A minibinder against an SCP domain-containing protein from Glomerellales

We start with a 77-residue minibinder that lays its last strand alongside a strand of the target, an SCP domain-containing protein from Glomerellales. The structures and outcomes here are all computational predictions, and none comes from an assay.

The target: MQSAALEAHNIHRLNNSAPALEWGSDYAGYALQTAQTCVFEHDLTPGGGGYGQNLAMWGATDGDSLGAAKAVSQATTNMWYNGELNLYSPNFYGGEPDMSNFMQWGHYTQVVWVDTTTLGCAVHFCEKGTMDPNMGVWYTVCNYFPAGNMQGAFAKNVLPPGNAPTVTA

The starting design: RLIFPEFEIDAEEVDGKLTHELELAPGWELLSEEVVDNDEEKWVRYIIRNKDDKSRVIIIRVEIKDGQTILAAKMLN

In silico complex, binder last:
Amino acid sequence: MQSAALEAHNIHRLNNSAPALEWGSDYAGYALQTAQTCVFEHDLTPGGGGYGQNLAMWGATDGDSLGAAKAVSQATTNMWYNGELNLYSPNFYGGEPDMSNFMQWGHYTQVVWVDTTTLGCAVHFCEKGTMDPNMGVWYTVCNYFPAGNMQGAFAKNVLPPGNAPTVTA
Amino acid sequence: RLIFPEFEIDAEEVDGKLTHELELAPGWELLSEEVVDNDEEKWVRYIIRNKDDKSRVIIIRVEIKDGQTILAAKMLN
Repeated sequence: MQSAALEAHNIHRLNNSAPALEWGSDYAGYALQTAQTCVFEHDLTPGGGGYGQNLAMWGATDGDSLGAAKAVSQATTNMWYNGELNLYSPNFYGGEPDMSNFMQWGHYTQVVWVDTTTLGCAVHFCEKGTMDPNMGVWYTVCNYFPAGNMQGAFAKNVLPPGNAPTVTA
Repeated sequence: RLIFPEFEIDAEEVDGKLTHELELAPGWELLSEEVVDNDEEKWVRYIIRNKDDKSRVIIIRVEIKDGQTILAAKMLN
């Protein structure tokens, strides 16, 4: 799971001219505490907070064999990066975005946030009857330090994507 | 039927058409609904927000593909 999370983030960070992330085992441990709750909720209480956080869940009727590596790759690439990069308006680059649609692109901007140096992720399989009564759910939590999405800092931290082919996980 | 504390979604293919219904827990509101239903893709995407804490937003996508129901959701705070 660790190498899949780093590879997925660092492919996209390269396309957006951001330095590669390094693994933070403390932030991964905090992510595991959050993921093991099987409660889909932003949670910065582990470690006392001060880090950024992206959450995703994925399930399918025949999805219990997906695996942690695939879950974090899909969350990072398909949901946070591919699903959001075109929603960050091209005229936001070089300045501060209009925050009214932050909910649509805030995972993307955290993934590519230049000043973030450290990544810690966890994936927990929430069995049927825990997060959802009818379906098992792969819960992915990624913590980022320093935290991204700081107002006043978007111009220098969210750089435009290059011409790399779209990657799917 | 997908059942979570914040929402319940019933999405299925009936006679080649995507049918979908969303029920929200009290205190949650619908911001956006997007439906794609054609020969290649069948999915619905909802954006919901907590009325008491407007920083709490959930984006939910339910897809019907090859007879399977696929849930994907992400959260911003």

Binder Thr69, Leu71, Ala73 and Met75 pair backbone to backbone with target Thr61, Gly59, Met57 and Leu55. On one side, the binder's N-terminus meets the target loop from Met131 to Met135. Toward the C-terminus, the binder reaches target helices carrying Met79, Glu84, Met103 and His107, and the loop from Phe40 to His42. Each mutant is compared with the working design, the best one up to that point.

We begin with p.Val57Ile + p.Lys74Trp, which is inferior by the score and is not carried forward. Binder Val57, in the sixth strand, rests against target Met103. Lys74, in the last, forms a salt bridge with target Glu84 and a hydrogen bond to the Met79 backbone. Tryptophan cannot supply that charge, but the mutant has no reliably modelled placement, and neither mutation can be singled out.

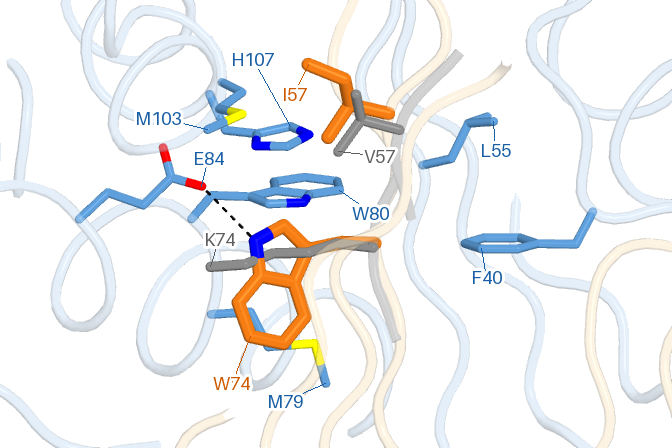
Binder p.Val57Ile + p.Lys74Trp near target Met79, Glu84, Met103 and His107, with old side chains gray, new ones orange and target residues blue. Only one of the repeated predictions is pictured each time, with dashes for its possible hydrogen bonds; the text follows the consensus of the predictions, so the two can differ.

Next, p.Gln68His is computed to be favorable and becomes the working design. Near the start of the last strand, glutamine lies against target Asp62 and hydrogen-bonds to its backbone. Histidine stays against Asp62 and hydrogen-bonds to both it and Thr61. A ring that can donate and accept hydrogen bonds plausibly suits this polar loop.

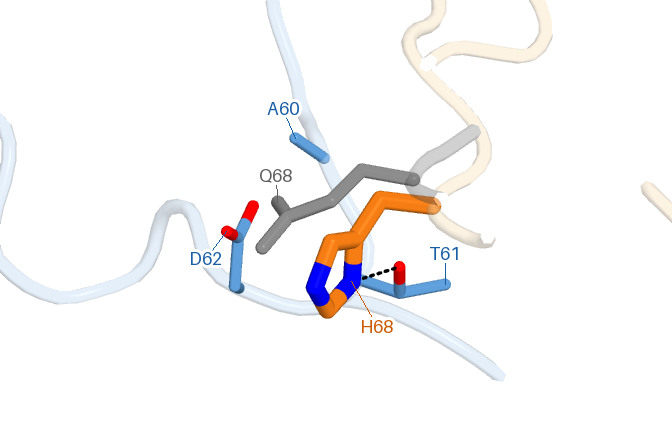
Binder p.Gln68His beside target Thr61 and Asp62.

In the first strand, p.Leu2Phe gives a poorer predicted binder. Leucine only grazes target Asp132 and Met135, whereas phenylalanine presses against both. Meanwhile binder Thr69 loses touch with Met135, and binder Asn77 loses a hydrogen bond to target His42. The larger ring may displace a neighbor as it makes its own contacts.

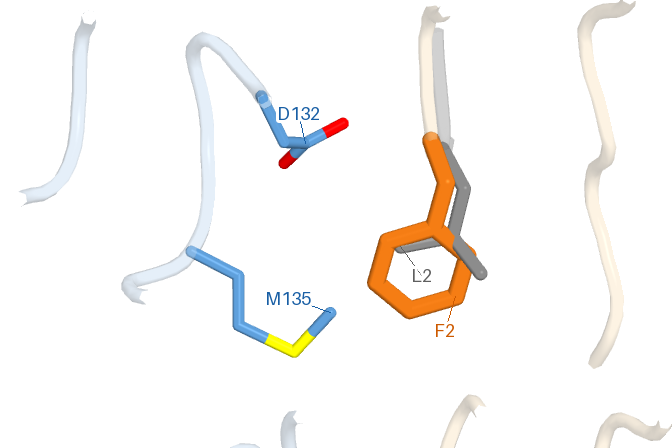
Binder p.Leu2Phe beside target Asp132 and Met135.

Back in the last strand, p.Ile70Leu is far inferior by the score. Isoleucine contacts target Trp58 and Ala60, while leucine reaches only Ala60. Binder Glu6 also ends up near the like charge of target Glu41, and the Asn77 bond is lost. Isoleucine's branch close to the backbone probably helps it both hold a strand shape and meet the tryptophan.

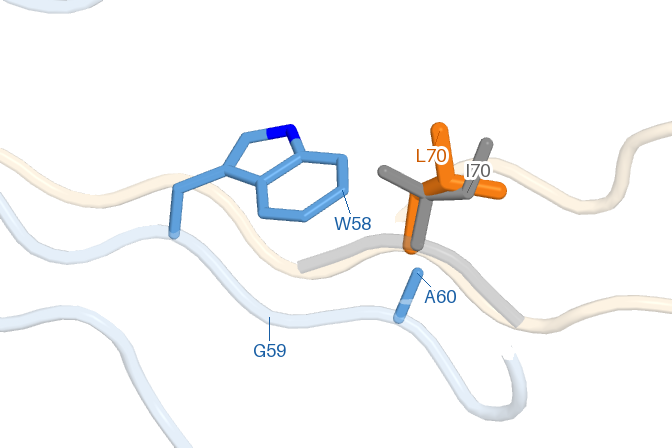
Binder p.Ile70Leu beside target Trp58 and Ala60.

The mutation p.Phe4Leu is computed to be unfavorable. From the first strand, phenylalanine spans target Met57, Met131 and Asp132. Leucine retains the methionines but gives up Asp132, and binder Asn77 again loses its bond. A broad aromatic ring seems to cover this sulfur-rich patch more fully.

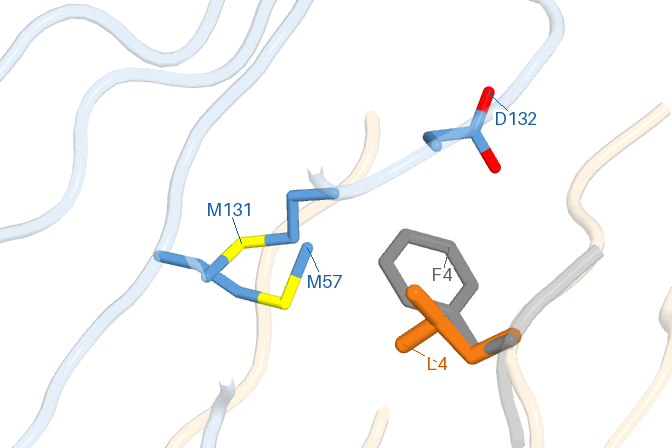
Binder p.Phe4Leu among target Met57, Met131 and Asp132.

With p.Ile59Leu, in the sixth strand, we get a much poorer predicted binder. Isoleucine merely brushes target Met103, and leucine makes no lasting contact. Binder Leu76 also comes away from target Phe102. So faint a direct contact hardly explains the drop, and this isoleucine may instead support the binder's own sheet.

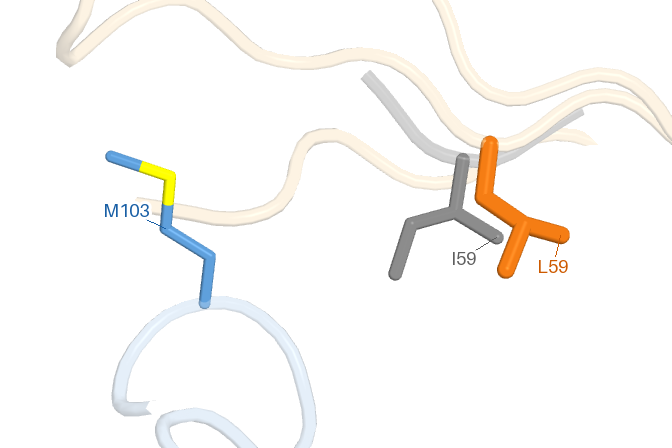
Binder p.Ile59Leu near target Met103.

At position 68 again, p.His68Leu is inferior by the score. Leucine sits against target Thr61 and Asp62 but cannot replace histidine's hydrogen bonds. Elsewhere, binder Leu31 meets target Met103, binder Glu6 nears target Glu41, and the Asn77 bond goes. The polar loop appears to want a hydrogen-bonding partner.

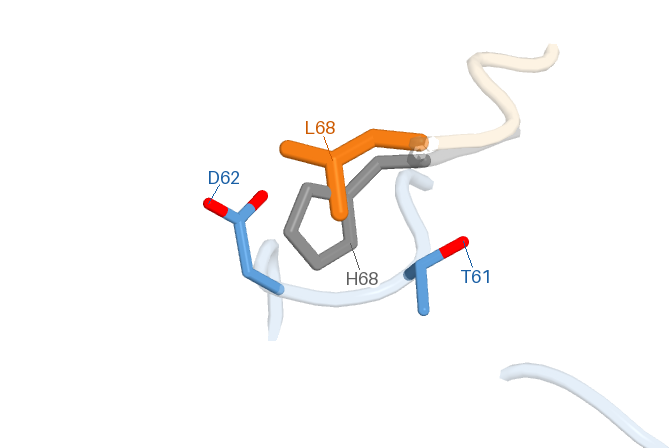
Binder p.His68Leu beside target Thr61 and Asp62.

The pair p.Ile3Val + p.Met75Glu yields a better predicted binder, and both mutations enter the working design. In the first strand, valine preserves isoleucine's backbone bond to target Asp132 and its contact with Pro133. At the end of the last strand, glutamate keeps methionine's contacts with target Phe40, His42 and Leu55 and its backbone bond to His107, but loses the Glu41 contact and the Leu55 backbone pairing.

Around them, binder Arg56 settles against target Glu41 and bonds to the Phe40 backbone. Binder Leu71 replaces Thr69 against target Met135, and the Asn77 bond disappears, so losing it need not mean a poorer prediction. The firmer seating of Arg56 may help, though we cannot credit either mutation alone.

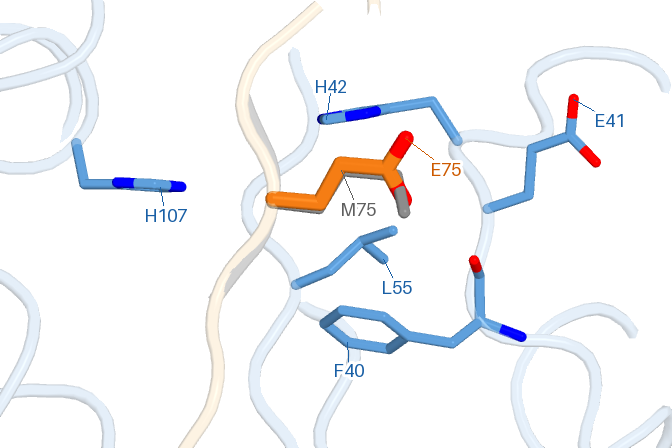
Binder p.Met75Glu among target Phe40, Glu41, His42, Leu55 and His107.

The combination p.Phe4Leu + p.Leu76Arg is computed to be unfavorable. Leu4 once more misses target Asp132. In the C-terminal tail, arginine retains leucine's contacts with target Phe102 and Met103, drops Gly106 and His107, and adds a backbone bond to His42. The binder's recent Arg56 backbone contact with target Phe40 and Leu71 contact with target Met135 both go. Since p.Phe4Leu was unfavorable alone, arginine's share is uncertain.

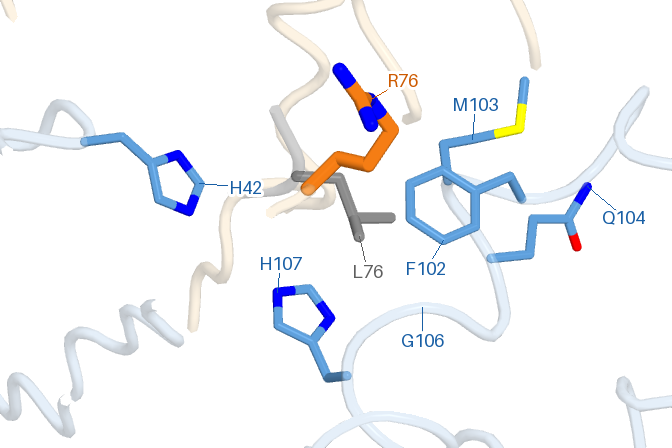
Binder p.Leu76Arg near target His42, Phe102, Met103 and His107.

Tried on the updated working design, p.Ile59Leu is again inferior by the score, though less severely. The faint touch on target Met103 vanishes, with no other contact changing. The repeat supports the inference that isoleucine serves the shape of the binder's strand.

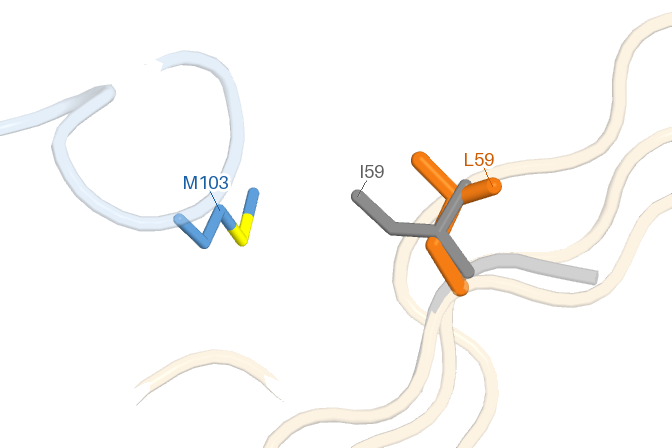
Binder p.Ile59Leu near target Met103.

In the loop after the first strand, p.Glu6Gln is about even by the score and is not adopted. Glutamate just skims target Phe40. Glutamine hydrogen-bonds to that residue's backbone, while binder Arg56 stops doing so. One donor apparently substitutes for another, with no net gain.

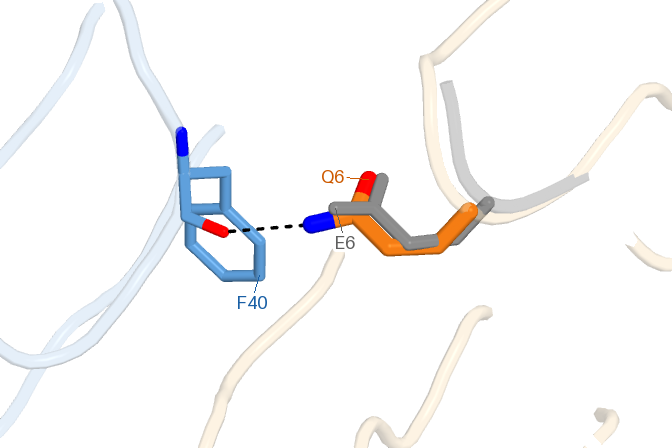
Binder p.Glu6Gln beside target Phe40.

In the tail, p.Leu76Ala is superior by the score and joins the working design. Leucine touches target Phe102, Met103, Gly106 and His107. Alanine keeps only Met103, and its backbone bonds to His42. Binder Asn77 now hydrogen-bonds to target His42 and Asn54, and binder Glu75 meets target Glu41, although binder Lys74 lies less closely against target Met79. A small side chain seems to let the tail settle where its polar groups find partners.

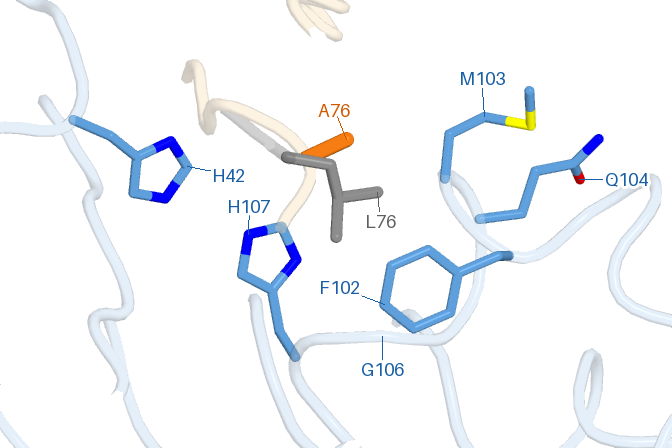
Binder p.Leu76Ala near target His42, Phe102, Met103 and His107.

Together, p.Arg45Leu + p.Lys74Arg are computed to be strongly unfavorable. Position 45, in the fifth strand, has no persistent target contact with either residue. Arg74 preserves the salt bridge to target Glu84 and lies against Met79, Trp80 and His107, but loses lysine's bond to the Met79 backbone. Binder Ala73, Glu75 and Asn77 lose contacts along the target's Phe40 to His42 loop, while binder Phe7 gains target Met57. The bulkier arginine may shift the strand, but an effect of Leu45 on the fold is also possible.

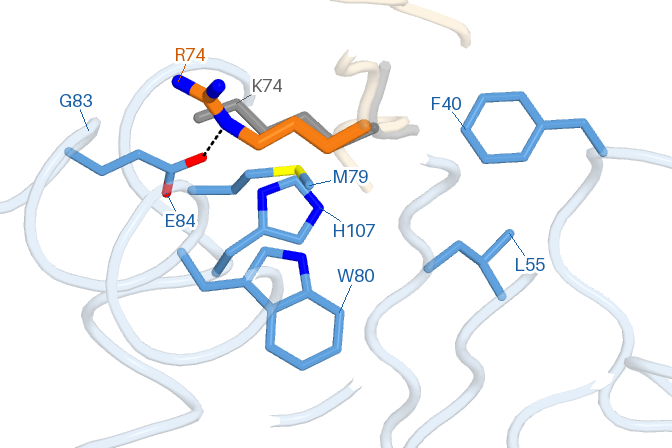
Binder p.Lys74Arg among target Met79, Trp80, Glu84 and His107.

Returning to the tail, p.Ala76Pro makes a poorer predicted binder. Proline keeps alanine's contacts with target His42 and Met103 and adds His107. However, binder Glu75 and Asn77 trade their side-chain bonds to His42 for bonds from their backbones, and Glu75 leaves target Glu41. The rigid ring may hold the tail in a less suitable shape.

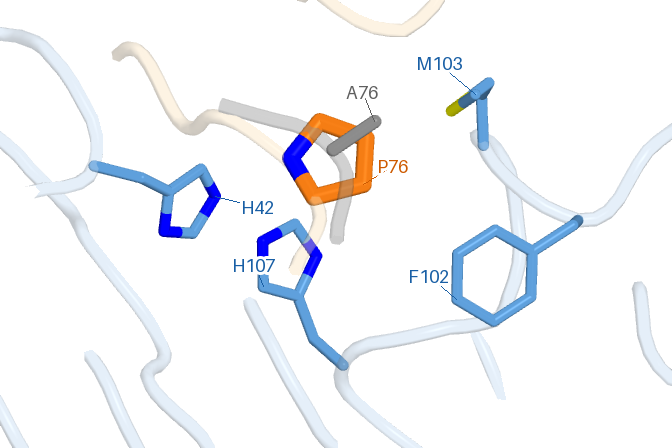
Binder p.Ala76Pro near target His42, Met103 and His107.

The loop mutation p.Arg56Asn is far inferior by the score. Arginine forms a salt bridge with target Glu41 and bonds to the Phe40 backbone, whereas the short, neutral asparagine holds on to nothing on the target. Binder Asn77 also loses its bonds to target His42 and Asn54 and its contact with Phe102, and a few new contacts elsewhere do not compensate. Reach and positive charge both seem to matter here.

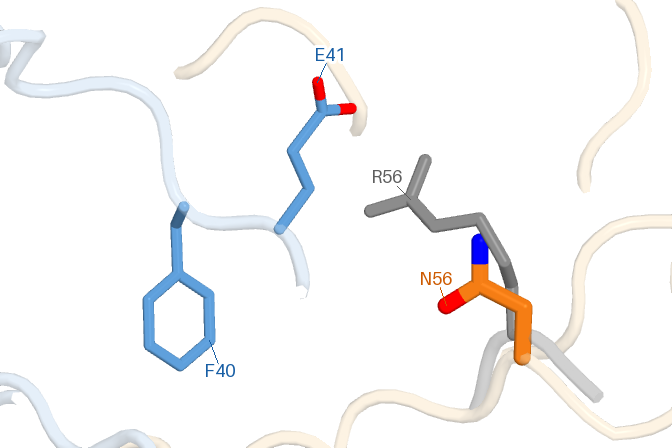
Binder p.Arg56Asn near target Phe40 and Glu41.

For p.Arg1Lys + p.His68Gln, predicted binding is essentially unchanged, and the working design stands. The N-terminal residue bonds to target Asn134 through its backbone, which lysine does equally well. Gln68 gives up target Thr61 but bonds to the Asp62 backbone, and binder Glu75 gains a bond to target His42. Histidine's earlier advantage may depend on context, or the other mutation may offset its loss.

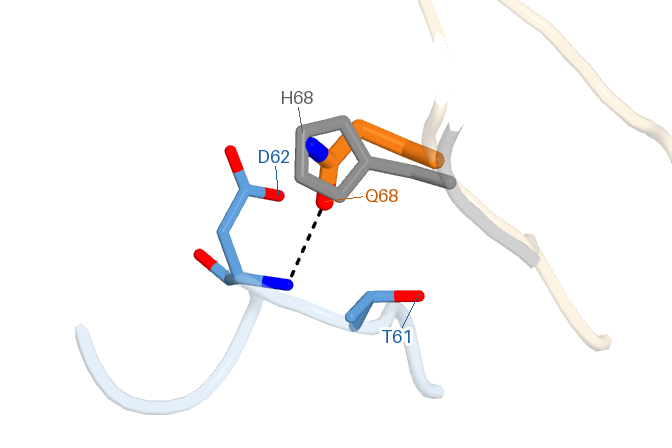
Binder p.His68Gln beside target Thr61 and Asp62.

At loop position 6, p.Glu6Leu is computed to be unfavorable. Glutamate's light touch on target Phe40 disappears, as do binder Arg56's bond to that backbone and binder Glu75's contact with target Glu41. Binder Phe4 and Phe7 gain contacts with target Val137 and Met57, respectively. Unlike glutamine, leucine cannot replace the lost hydrogen bond, which may explain the difference.

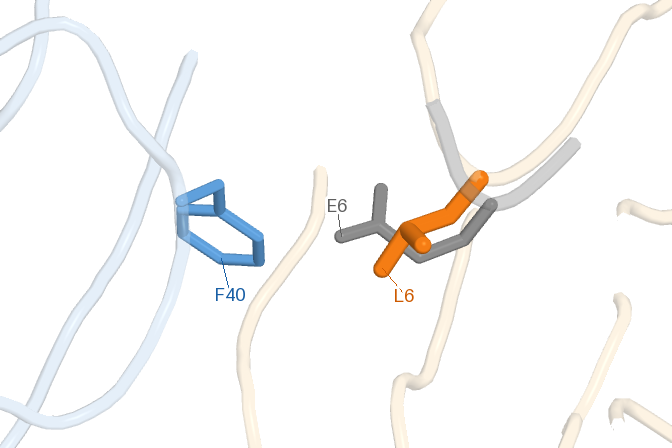
Binder p.Glu6Leu near target Phe40.

The best design overall therefore carries p.Ile3Val + p.Gln68His + p.Met75Glu + p.Leu76Ala. It is a much better predicted binder than the starting design, and its interface is modelled with confidence.

Its sequence: RLVFPEFEIDAEEVDGKLTHELELAPGWELLSEEVVDNDEEKWVRYIIRNKDDKSRVIIIRVEIKDGHTILAAKEAN

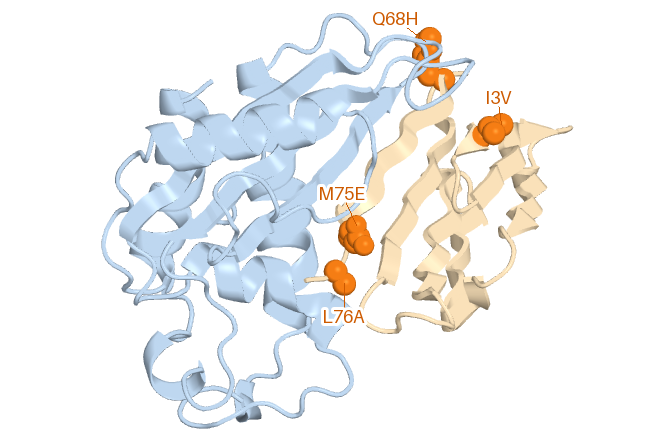
The final complex, with the target pale blue, the binder pale orange and the side chains that differ from the start as orange spheres.

So what does this target want? The predictions favor a binder strand paired with the target's backbone from Met57 to Thr61, with isoleucine at binder position 70 against target Trp58. They favor phenylalanine at position 4 over the target's methionines, and a hydrogen-bonding residue such as histidine at 68 beside target Thr61 and Asp62. A long, positive side chain at 56 suits target Glu41. Lysine at 74 pairs with target Glu84, though its replacements are tested only alongside other mutations.

At the C-terminus, the predictions favor a small alanine at 76, with binder Glu75 and Asn77 engaging target His42. Glu75 and Val3 have support only as a pair. The predictions argue against leucine in place of isoleucine at 59 or 70, leucine at the polar positions 6 and 68, phenylalanine at 2, proline at 76, and a short, neutral residue at 56. A larger side chain that touches more of this target does not necessarily make a better predicted binder.